# Side-chain substitutions in a nanobody against an ASCH domain

The target was an ASCH domain-containing protein from Actinomycetes.

Target sequence: MRAITVQQPWAWAILRGGKNVENRANRRGAAAAKKQFNHQGTVLIHAGQRYAGAEAHSRVQHLSAVDPGMPGAPQSDTAWAFGAFLGTAILVSVHTSEECYDPATGRLCSPWADDHAAHLVLAAPKVLRRPVPHQGQLGLWHVTDSTVLSQIRRQSL

Starting nanobody, numbered sequentially rather than by an antibody scheme: EVQLVESGGGLVQAGGSLRLSCAASGFTFRNSVVTWYRQAPGKEREWVAAIIINDQTIYADSVKGRFTISRDNSKNTVYLQMNSLKPEDTAVYYCNVLDMKNKKLVGSYWGQGTQVTVSS

A model of the two together, with the target as the first chain:
């Protein structure tokens, strides 16, 4: 089963906040990042060890669908999960910001989308009942631990 | 102007059936990714069925074998046929659309929702 590792609060935003585009860039540009994510289908959403920071927190608060319940800042709120699989989504397609930019409106494909990035279009997010602890990896990676896969599958995915 | 209108909700006895519709105006469902979600009171919103690229259909385990998603491009409408309904299926059902062109996202839209109530 394939996975992507995402920093919080972006992982929460994908699974609960309506984030339909995940941004990926590397030193070789958006086209190279697009090639790294050559997959269509289910991906596990893994939360990394680090919080992306206050600017990311504010953006998720601003863009998330209303009701409710984005946790507060992580220093005093244990609702955030790190270093774990949190859910699944369907990776529908990948394109670059250049491919979706509309010069007539000045807009990208989504309010979640960034310039100079590959855009992973995500649908059908599903939250696991319980986080499954696991180390993350870069890019689009394969989960090979059969015990971990059994735990994930037992949660009615 | 893009609009999505869900319909077909209502009150039904356990074991009964309903057919939900999501009708679009202002764009076409051809090549769109369409997902039906539901949200019960006090619970998180969850997806139940989707049509993704190449008309592949996927279902949540809780509804497999009971629900069927379909697309009628001539009527610009997506349906959710819900059979063998259970009280646990009681929720507001929402249609979400990712409007796609040449594998690129060009729009994302939500309907207002339609109430489904299953009495025991």
């Amino acid at each position: 089963m394939r996975a992507i590792t995402v920093q919080q609060p972006w992982a929460w935003a994908i699974l609960r906040g309506g984030k339909n585009v995940e941004n990926r860039a590397n030193r070789r540009g958006a086209a190279a990042a697009k090639k790294q994510f050559n997959h269509q289908g289910t991906v596990l959403i893994h939360a990394g060890q680090r919080y992306a920071g206050a600017e990311a927190h504010s953006r998720v608060q601003h863009l998330s669908a209303v009701d409710p319940g984005m946790p507060g800042a992580p220093q005093s709120d244990t609702a955030w999960a790190f270093g774990a699989f949190l859910g699944t989504a369907i990776l529908v397609s990948v394109h670059t910001s250049e491919e979706c930019y509309d010069p007539a409106t000045g807009r990208l494909c989504s309010p979640w989308a960034d310039d100079h990035a590959a855009h992973l279009v995500l649908a059908a997010p599903k939250v696991l009942r319980r986080p499954v602890p696991h180390q993350g990896q870069l890019g689009l990676w394969h989960v090979t631990d059969s015990t971990v896969l059994s735990q994930i599958r037992r949660q009615s995915l | 102007e893009v609009q999505l209108v869900e319909s077909g909700g209502g009150l039904v006895q356990a074991g009964g059936s309903l057919r939900l519709s999501c009708a679009a105006s202002g764009f076409t469902f051809r090549n769109s990714v369409v997902t039906w979600y539901r949200q019960a009171p006090g619970k998180e919103r969850e997806w139940v069925a989707a049509i993704i690229i190449n008309d592949q259909t996927i279902y949540a385990d809780s509804v497999k074998g009971r629900f069927t998603i379909s697309r009628d491009n001539s009527k610009n409408t997506v349906y959710l046929q819900m059979n063998s309904l259970k009280p646990e299926d009681t929720a507001v059902y929402y249609c979400n659309v990712l409007d796609m062109k040449n594998k690129k996202l060009v729009g994302s839209y939500w309907g207002q929702g339609t109430q489904v109530t299953v009495s025991s």

All structures and changes in binding described here were computed, not measured.

## CDR3 and CDR1

The first mutant carried proline in place of Lys104 and tyrosine in place of Ser108, both in CDR3. Lys104 had rested on the target's His95 and Glu99, hydrogen-bonding to the latter's backbone, while Ser108 had grazed target Asn20. The pair was predicted to weaken binding, so the starting design remained the template. No reliable pose emerged. Proline may have constrained the loop, or tyrosine may have been too bulky.

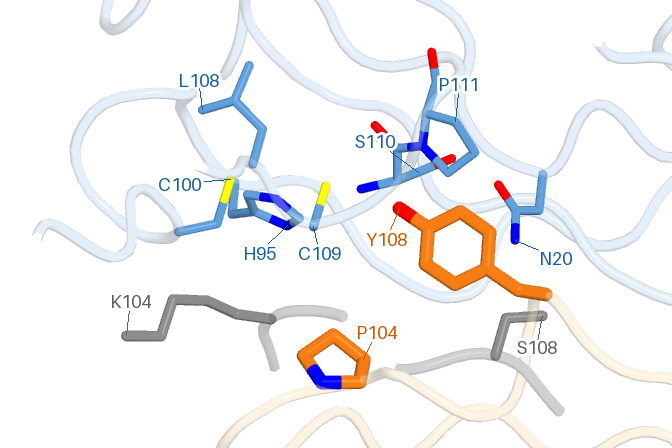
Pro104 and Tyr108 laid onto the template's pose near target Asn20, His95 and Cys109, with old side chains gray, new ones orange and target residues blue. Throughout, dashed lines are the polar contacts of just the one model drawn; the discussion ignores those that don't recur across predictions.

In CDR1, isoleucine was put in place of Phe29 and glycine in place of Asn31. Neither original residue had steadily touched the target. The calculations indicated that binding would probably improve, and this mutant became the template. The new residues made no steady contact either, so contacts did not explain the gain.

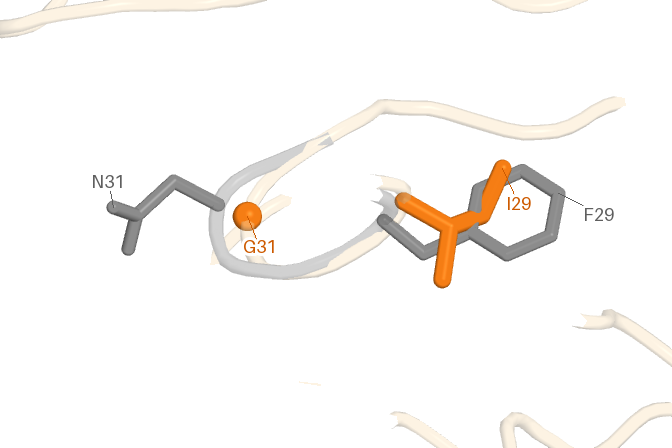
Ile29 and Gly31, with no target residue close enough to be drawn.

Serine in place of Leu98 was combined with histidine in place of Val106. Within CDR3, Leu98 had lightly touched the target's Asn20, Val121, Leu122 and Ala123, and Val106 had brushed its Cys109. Once both were introduced, the nanobody became a far weaker binder in the model, and neither was kept. The pose was uncertain. Both substitutions added polarity beside largely nonpolar target residues, a possible cause.

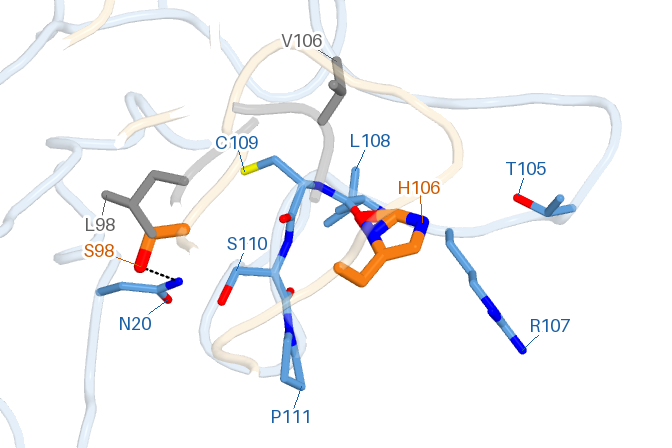
Ser98 and His106, with target residues including Asn20, Cys109 and Ser110.

Another mutant had arginine in place of Leu98 and valine in place of Ser108, which in this template hydrogen-bonded to target Asn20. The probable effect was a large impairment of binding, and the template stood. No dependable pose was found. Arginine brought charge to the nonpolar patch that leucine had skimmed, and valine lacked serine's hydroxyl. Either could have mattered.

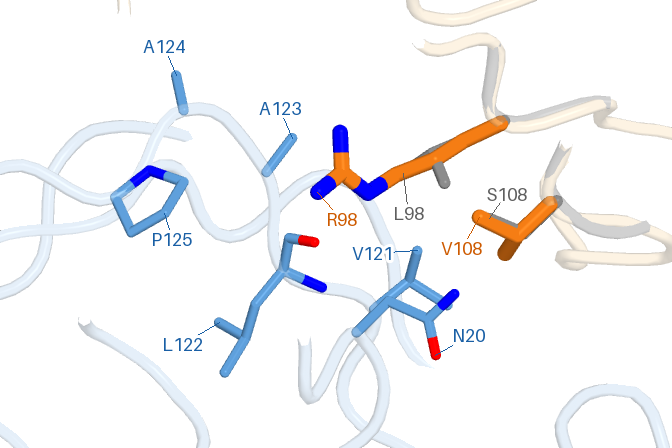
Arg98 and Val108 laid onto the template's pose, near target Asn20 and Val121 to Pro125.

## Around the target's Val121 and His95

Leucine in place of Ile52, in CDR2, was paired with isoleucine in place of Leu105, in CDR3. Ile52 had just reached target Ile90, whereas Leu105 had packed against target Cys109 and Val121. With these substitutions, predicted binding went down sharply, and both were dropped. The complex could not be modelled with confidence. Each residue had merely become its isomer, which suggested that shape mattered at one site or both.

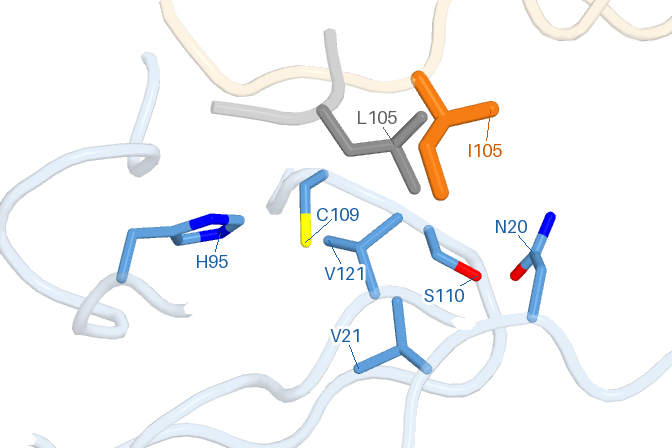
Ile105 among target Asn20, His95, Cys109 and Val121.

The next mutant placed valine at Thr35, a CDR1 residue lying against target Ala124, and phenylalanine at Leu105, the partner of target Cys109 and Val121. The screen predicted much weaker binding, leaving the template unchanged. Again the pose was unresolved. An aromatic ring may have fitted poorly in leucine's space, although the loss of threonine's hydroxyl could have contributed.

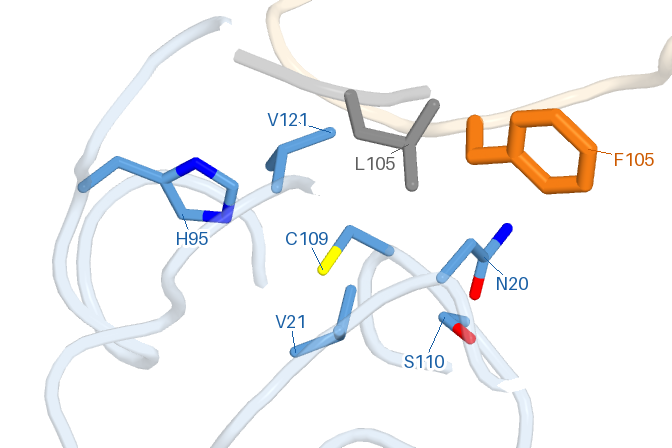
Phe105 among target Asn20, His95, Cys109 and Val121.

Aspartate in place of Ile53 accompanied arginine in place of Lys104. Ile53, in CDR2, had grazed the target's Gln40 and Val92, and Lys104 had lain along its His95 and Glu99. Binding would probably be about the same, the calculations suggested, so the template was retained. Asp53 hydrogen-bonded to target Gln40, while Arg104 kept lysine's packing and bonded to the Glu99 backbone. The binder's Trp47 and Asp61 gained bonds to the backbone of target Ala124 and Leu157, respectively. Arginine plausibly served as another long, positive side chain, but the added bonds brought no evident net benefit.

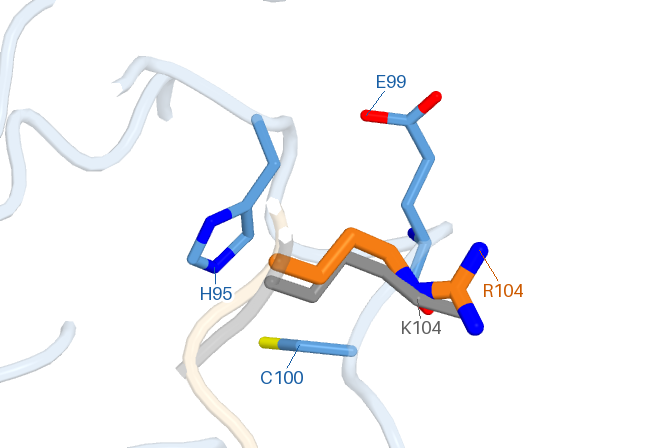
Arg104 beside target His95, Glu99 and Cys100.

## CDR3 near the target's Ala123 and Cys109

Aspartate was put in place of Leu98, at the edge of the target's Val121 to Ala123 stretch, and leucine in place of Gly107, which had lightly touched target Cys109. Together they made the nanobody a much weaker predicted binder and were discarded. No convincing pose remained. A carboxylate was probably costly beside nonpolar residues, though replacing flexible glycine might also have disturbed the loop.

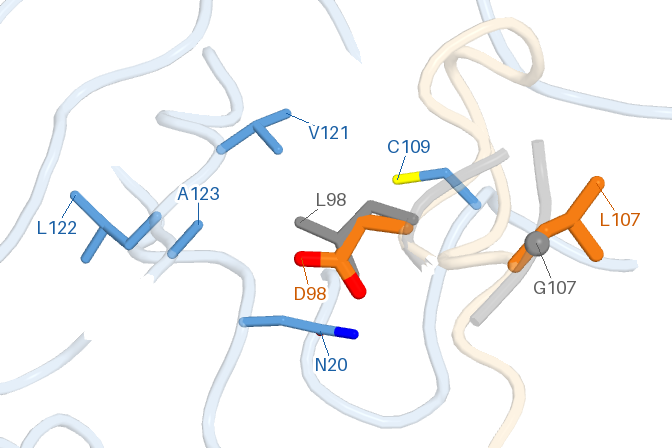
Asp98 and Leu107 laid onto the template's pose, near target Cys109, Val121 and Ala123.

Methionine in place of Leu98 came with aspartate in place of Lys103. Leu98 had made only glancing contacts, including one with target Ala123, and Lys103 had formed a backbone hydrogen bond to target Ser93. The result was a probable improvement in binding, and this mutant became the template. Met98 packed against Ala123, Asp103 preserved the bond despite its reversed charge, and the binder's Trp47 gained a bond to the backbone of target Pro125. Unlike serine, arginine and aspartate, methionine kept position 98 hydrophobic, which probably suited the patch, but its contribution could not be separated from that of Asp103.

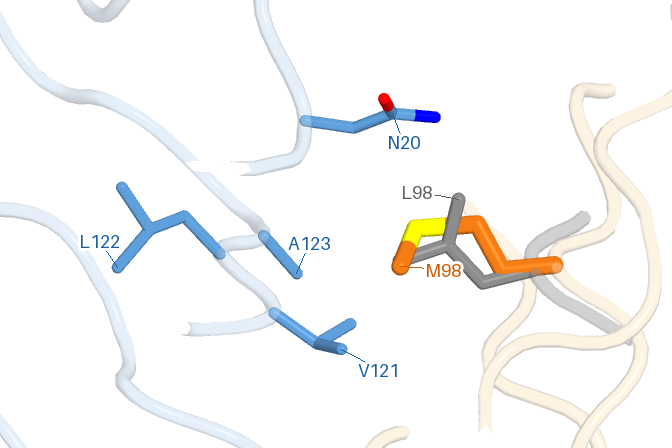
Met98 beside target Asn20, Val121, Leu122 and Ala123.

Valine in place of Leu105 was tested with aspartate in place of Ser108. The leucine had spanned target Cys109 and Val121, and the serine had brushed target Asn20. Computed binding fell steeply, so neither substitution was carried forward. Val105 held Val121 but lost Cys109, while Asp108 hydrogen-bonded to Asn20. The pose shifted: the binder's Thr35 and Asp103 gained contacts, but its Trp47 lost the bond to target Pro125 and its Trp110 left target Met70. Valine may have been too short to fill leucine's place.

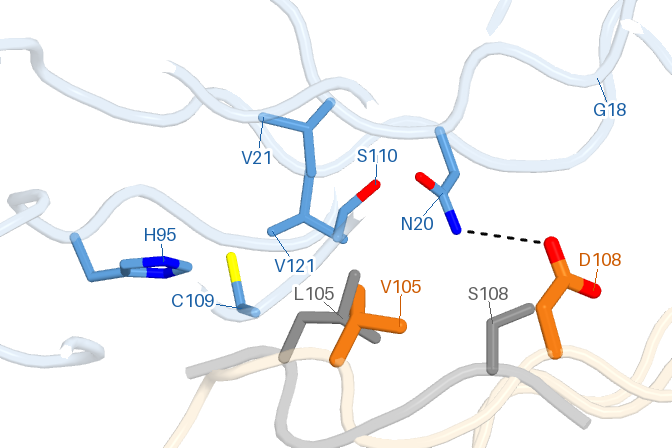
Val105 and Asp108 near target Asn20, Cys109 and Val121.

## The target's Ile90 to Ser93 stretch and the Asn20 flank

Leucine was put in place of Ile53, which now packed against target Gln40 and Val92, and asparagine in place of Gly107, beside target Cys109. These substitutions were predicted to strengthen binding, and both entered the template. Leu53 rested on Val92, Asn107 still only skimmed Cys109, and the binder's Trp47 gained packing against target Pro125. Slightly different seating may have helped, but the contacts singled out neither substitution.

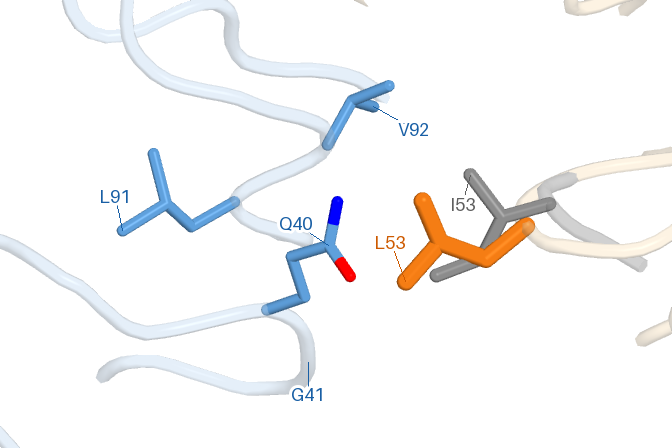
Leu53 beside target Gln40, Leu91 and Val92.

Glutamine in place of Asp103, whose backbone bond went to target Ser93, was combined with valine in place of Leu105, the contact for target Cys109 and Val121. The model indicated that binding would probably be severely compromised, and the template was kept. No trustworthy pose was obtained. Position 103 had held its bond as either lysine or aspartate, so valine, already seen in a much weaker predicted binder, was the likelier cause.

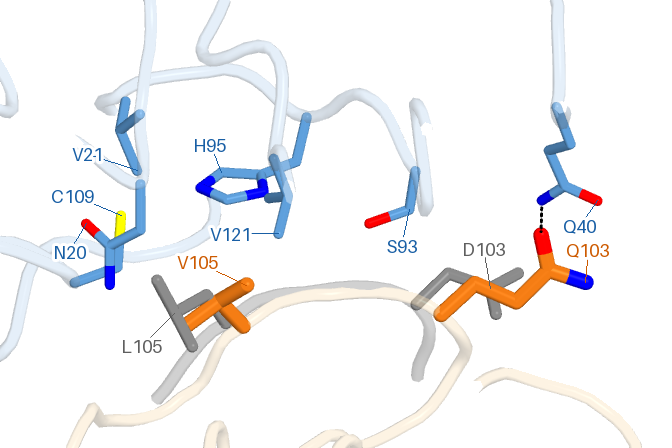
Gln103 and Val105 near target Ser93, His95, Cys109 and Val121.

In CDR2, leucine was put in place of Ile52, which packed against target Ile90, and isoleucine in place of Thr57, which had no steady contact. The nanobody became a tighter predicted binder, and this mutant was the new template. Leu52 stayed on Ile90, and Ile57 remained out of steady contact. The binder's Tyr37 and Trp110 gained packing on target Pro125 and Pro68, respectively, while its Val33, Arg45 and Trp110 lost contacts with target Val92, Gly69 and Met70. These exchanges gave no clear explanation. Leu52 was evidently tolerated here, however, pointing to Ile105 as the problem in their earlier pairing.

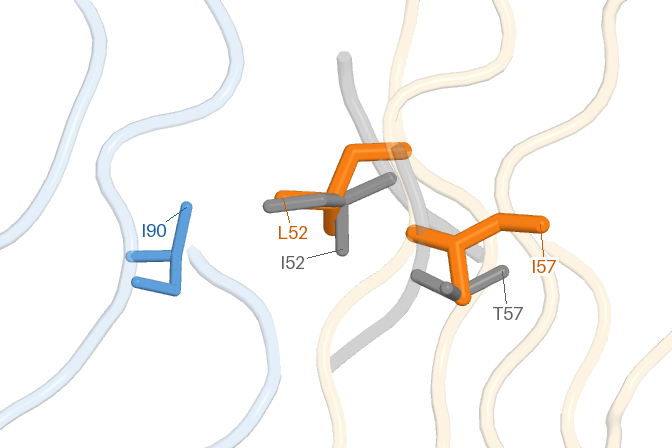
Leu52 and Ile57, with target Ile90.

Serine in place of Thr35, which now lacked a steady contact, was paired with arginine in place of Ser108, at the edge of target Asn20. A large impairment of binding was the probable result, and both were set aside. Ser35 made no steady contact, whereas Arg108 packed against target Asn20 and Pro111 and formed a salt bridge with target Asp67. Yet the pose moved, and the binder's Trp47 lost its bond to the backbone of target Ala124. Accommodating arginine may have displaced the nanobody, although Ser35 could not be excluded.

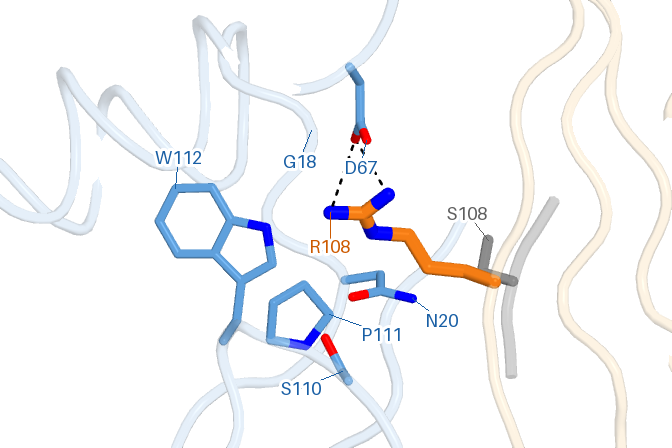
Arg108 near target Asn20, Asp67 and Pro111.

Glutamine in place of Ile58 was joined by isoleucine in place of Leu105. Ile58, in CDR2, had grazed the target's Ile90 and Ala124, while Leu105 had packed against its Cys109 and Val121. Predicted binding went far down, and the template stood. Gln58 brushed target Thr42 and Ile90, and Ile105 kept Val121 but exchanged Cys109 for Asn20. The binder's Trp110 lost packing on target Asp67, and gains elsewhere, including a salt bridge from binder Glu46 to target Lys126, did not compensate. Like valine, isoleucine branches close to the backbone, which may have kept it from Cys109.

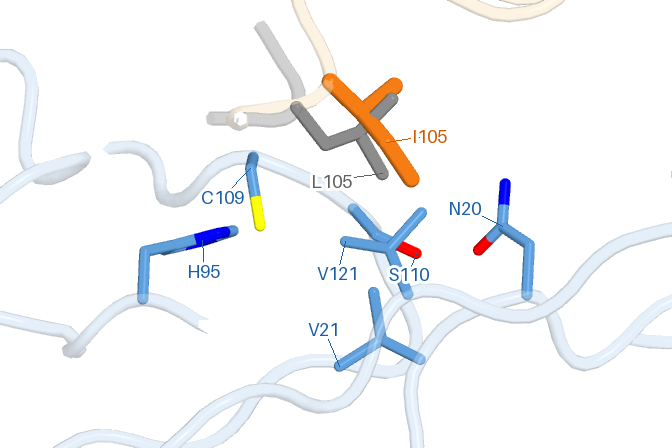
Ile105 beside target Asn20, Cys109 and Val121.

## The assembled interface

The best design carried Ile29, Gly31, Leu52, Leu53, Ile57, Met98, Asp103 and Asn107. It was predicted to bind far better than the starting nanobody, and its interface was modelled with confidence.

Final sequence: EVQLVESGGGLVQAGGSLRLSCAASGFTIRGSVVTWYRQAPGKEREWVAAILLNDQIIYADSVKGRFTISRDNSKNTVYLQMNSLKPEDTAVYYCNVMDMKNDKLVNSYWGQGTQVTVSS

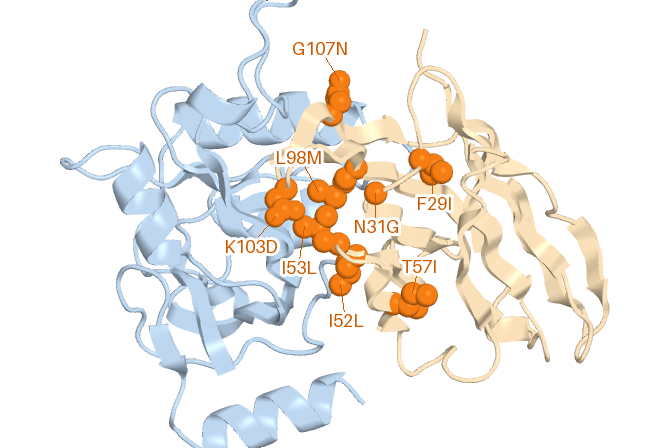
The whole final complex, with the target pale blue, the binder pale orange and side chains that differ from the start as orange spheres.

## What the target wants from a binder

The predictions favored leucine at binder position 105, spanning target Cys109 and Val121. Every mutant with isoleucine, valine or phenylalanine there fared far worse, although each carried a second substitution. They also favored a long, positive residue at 104 against target His95 and Glu99, a backbone bond from 103 to target Ser93, and a flexible hydrophobic residue at 98 near target Ala123. In CDR2, leucines at 52 and 53 suited target Ile90 and Val92, though aspartate at 53 also appeared tolerable.

The unaltered framework carried much of the remaining modelled interface. The binder's Tyr37 and Trp47 covered target Ala124 and Pro125, and its Glu44 formed a salt bridge with target Arg16. Its Gln39, Arg45, Tyr94 and Trp110 held the target loop from Asp67 to Met70.

The predictions argued, with the caution due to paired substitutions, against polar or charged residues at 98, proline at 104, and replacing Thr35 or Ser108. They favored preserving the fit of nonpolar side chains over adding hydrogen bonds or salt bridges that came with a shifted pose.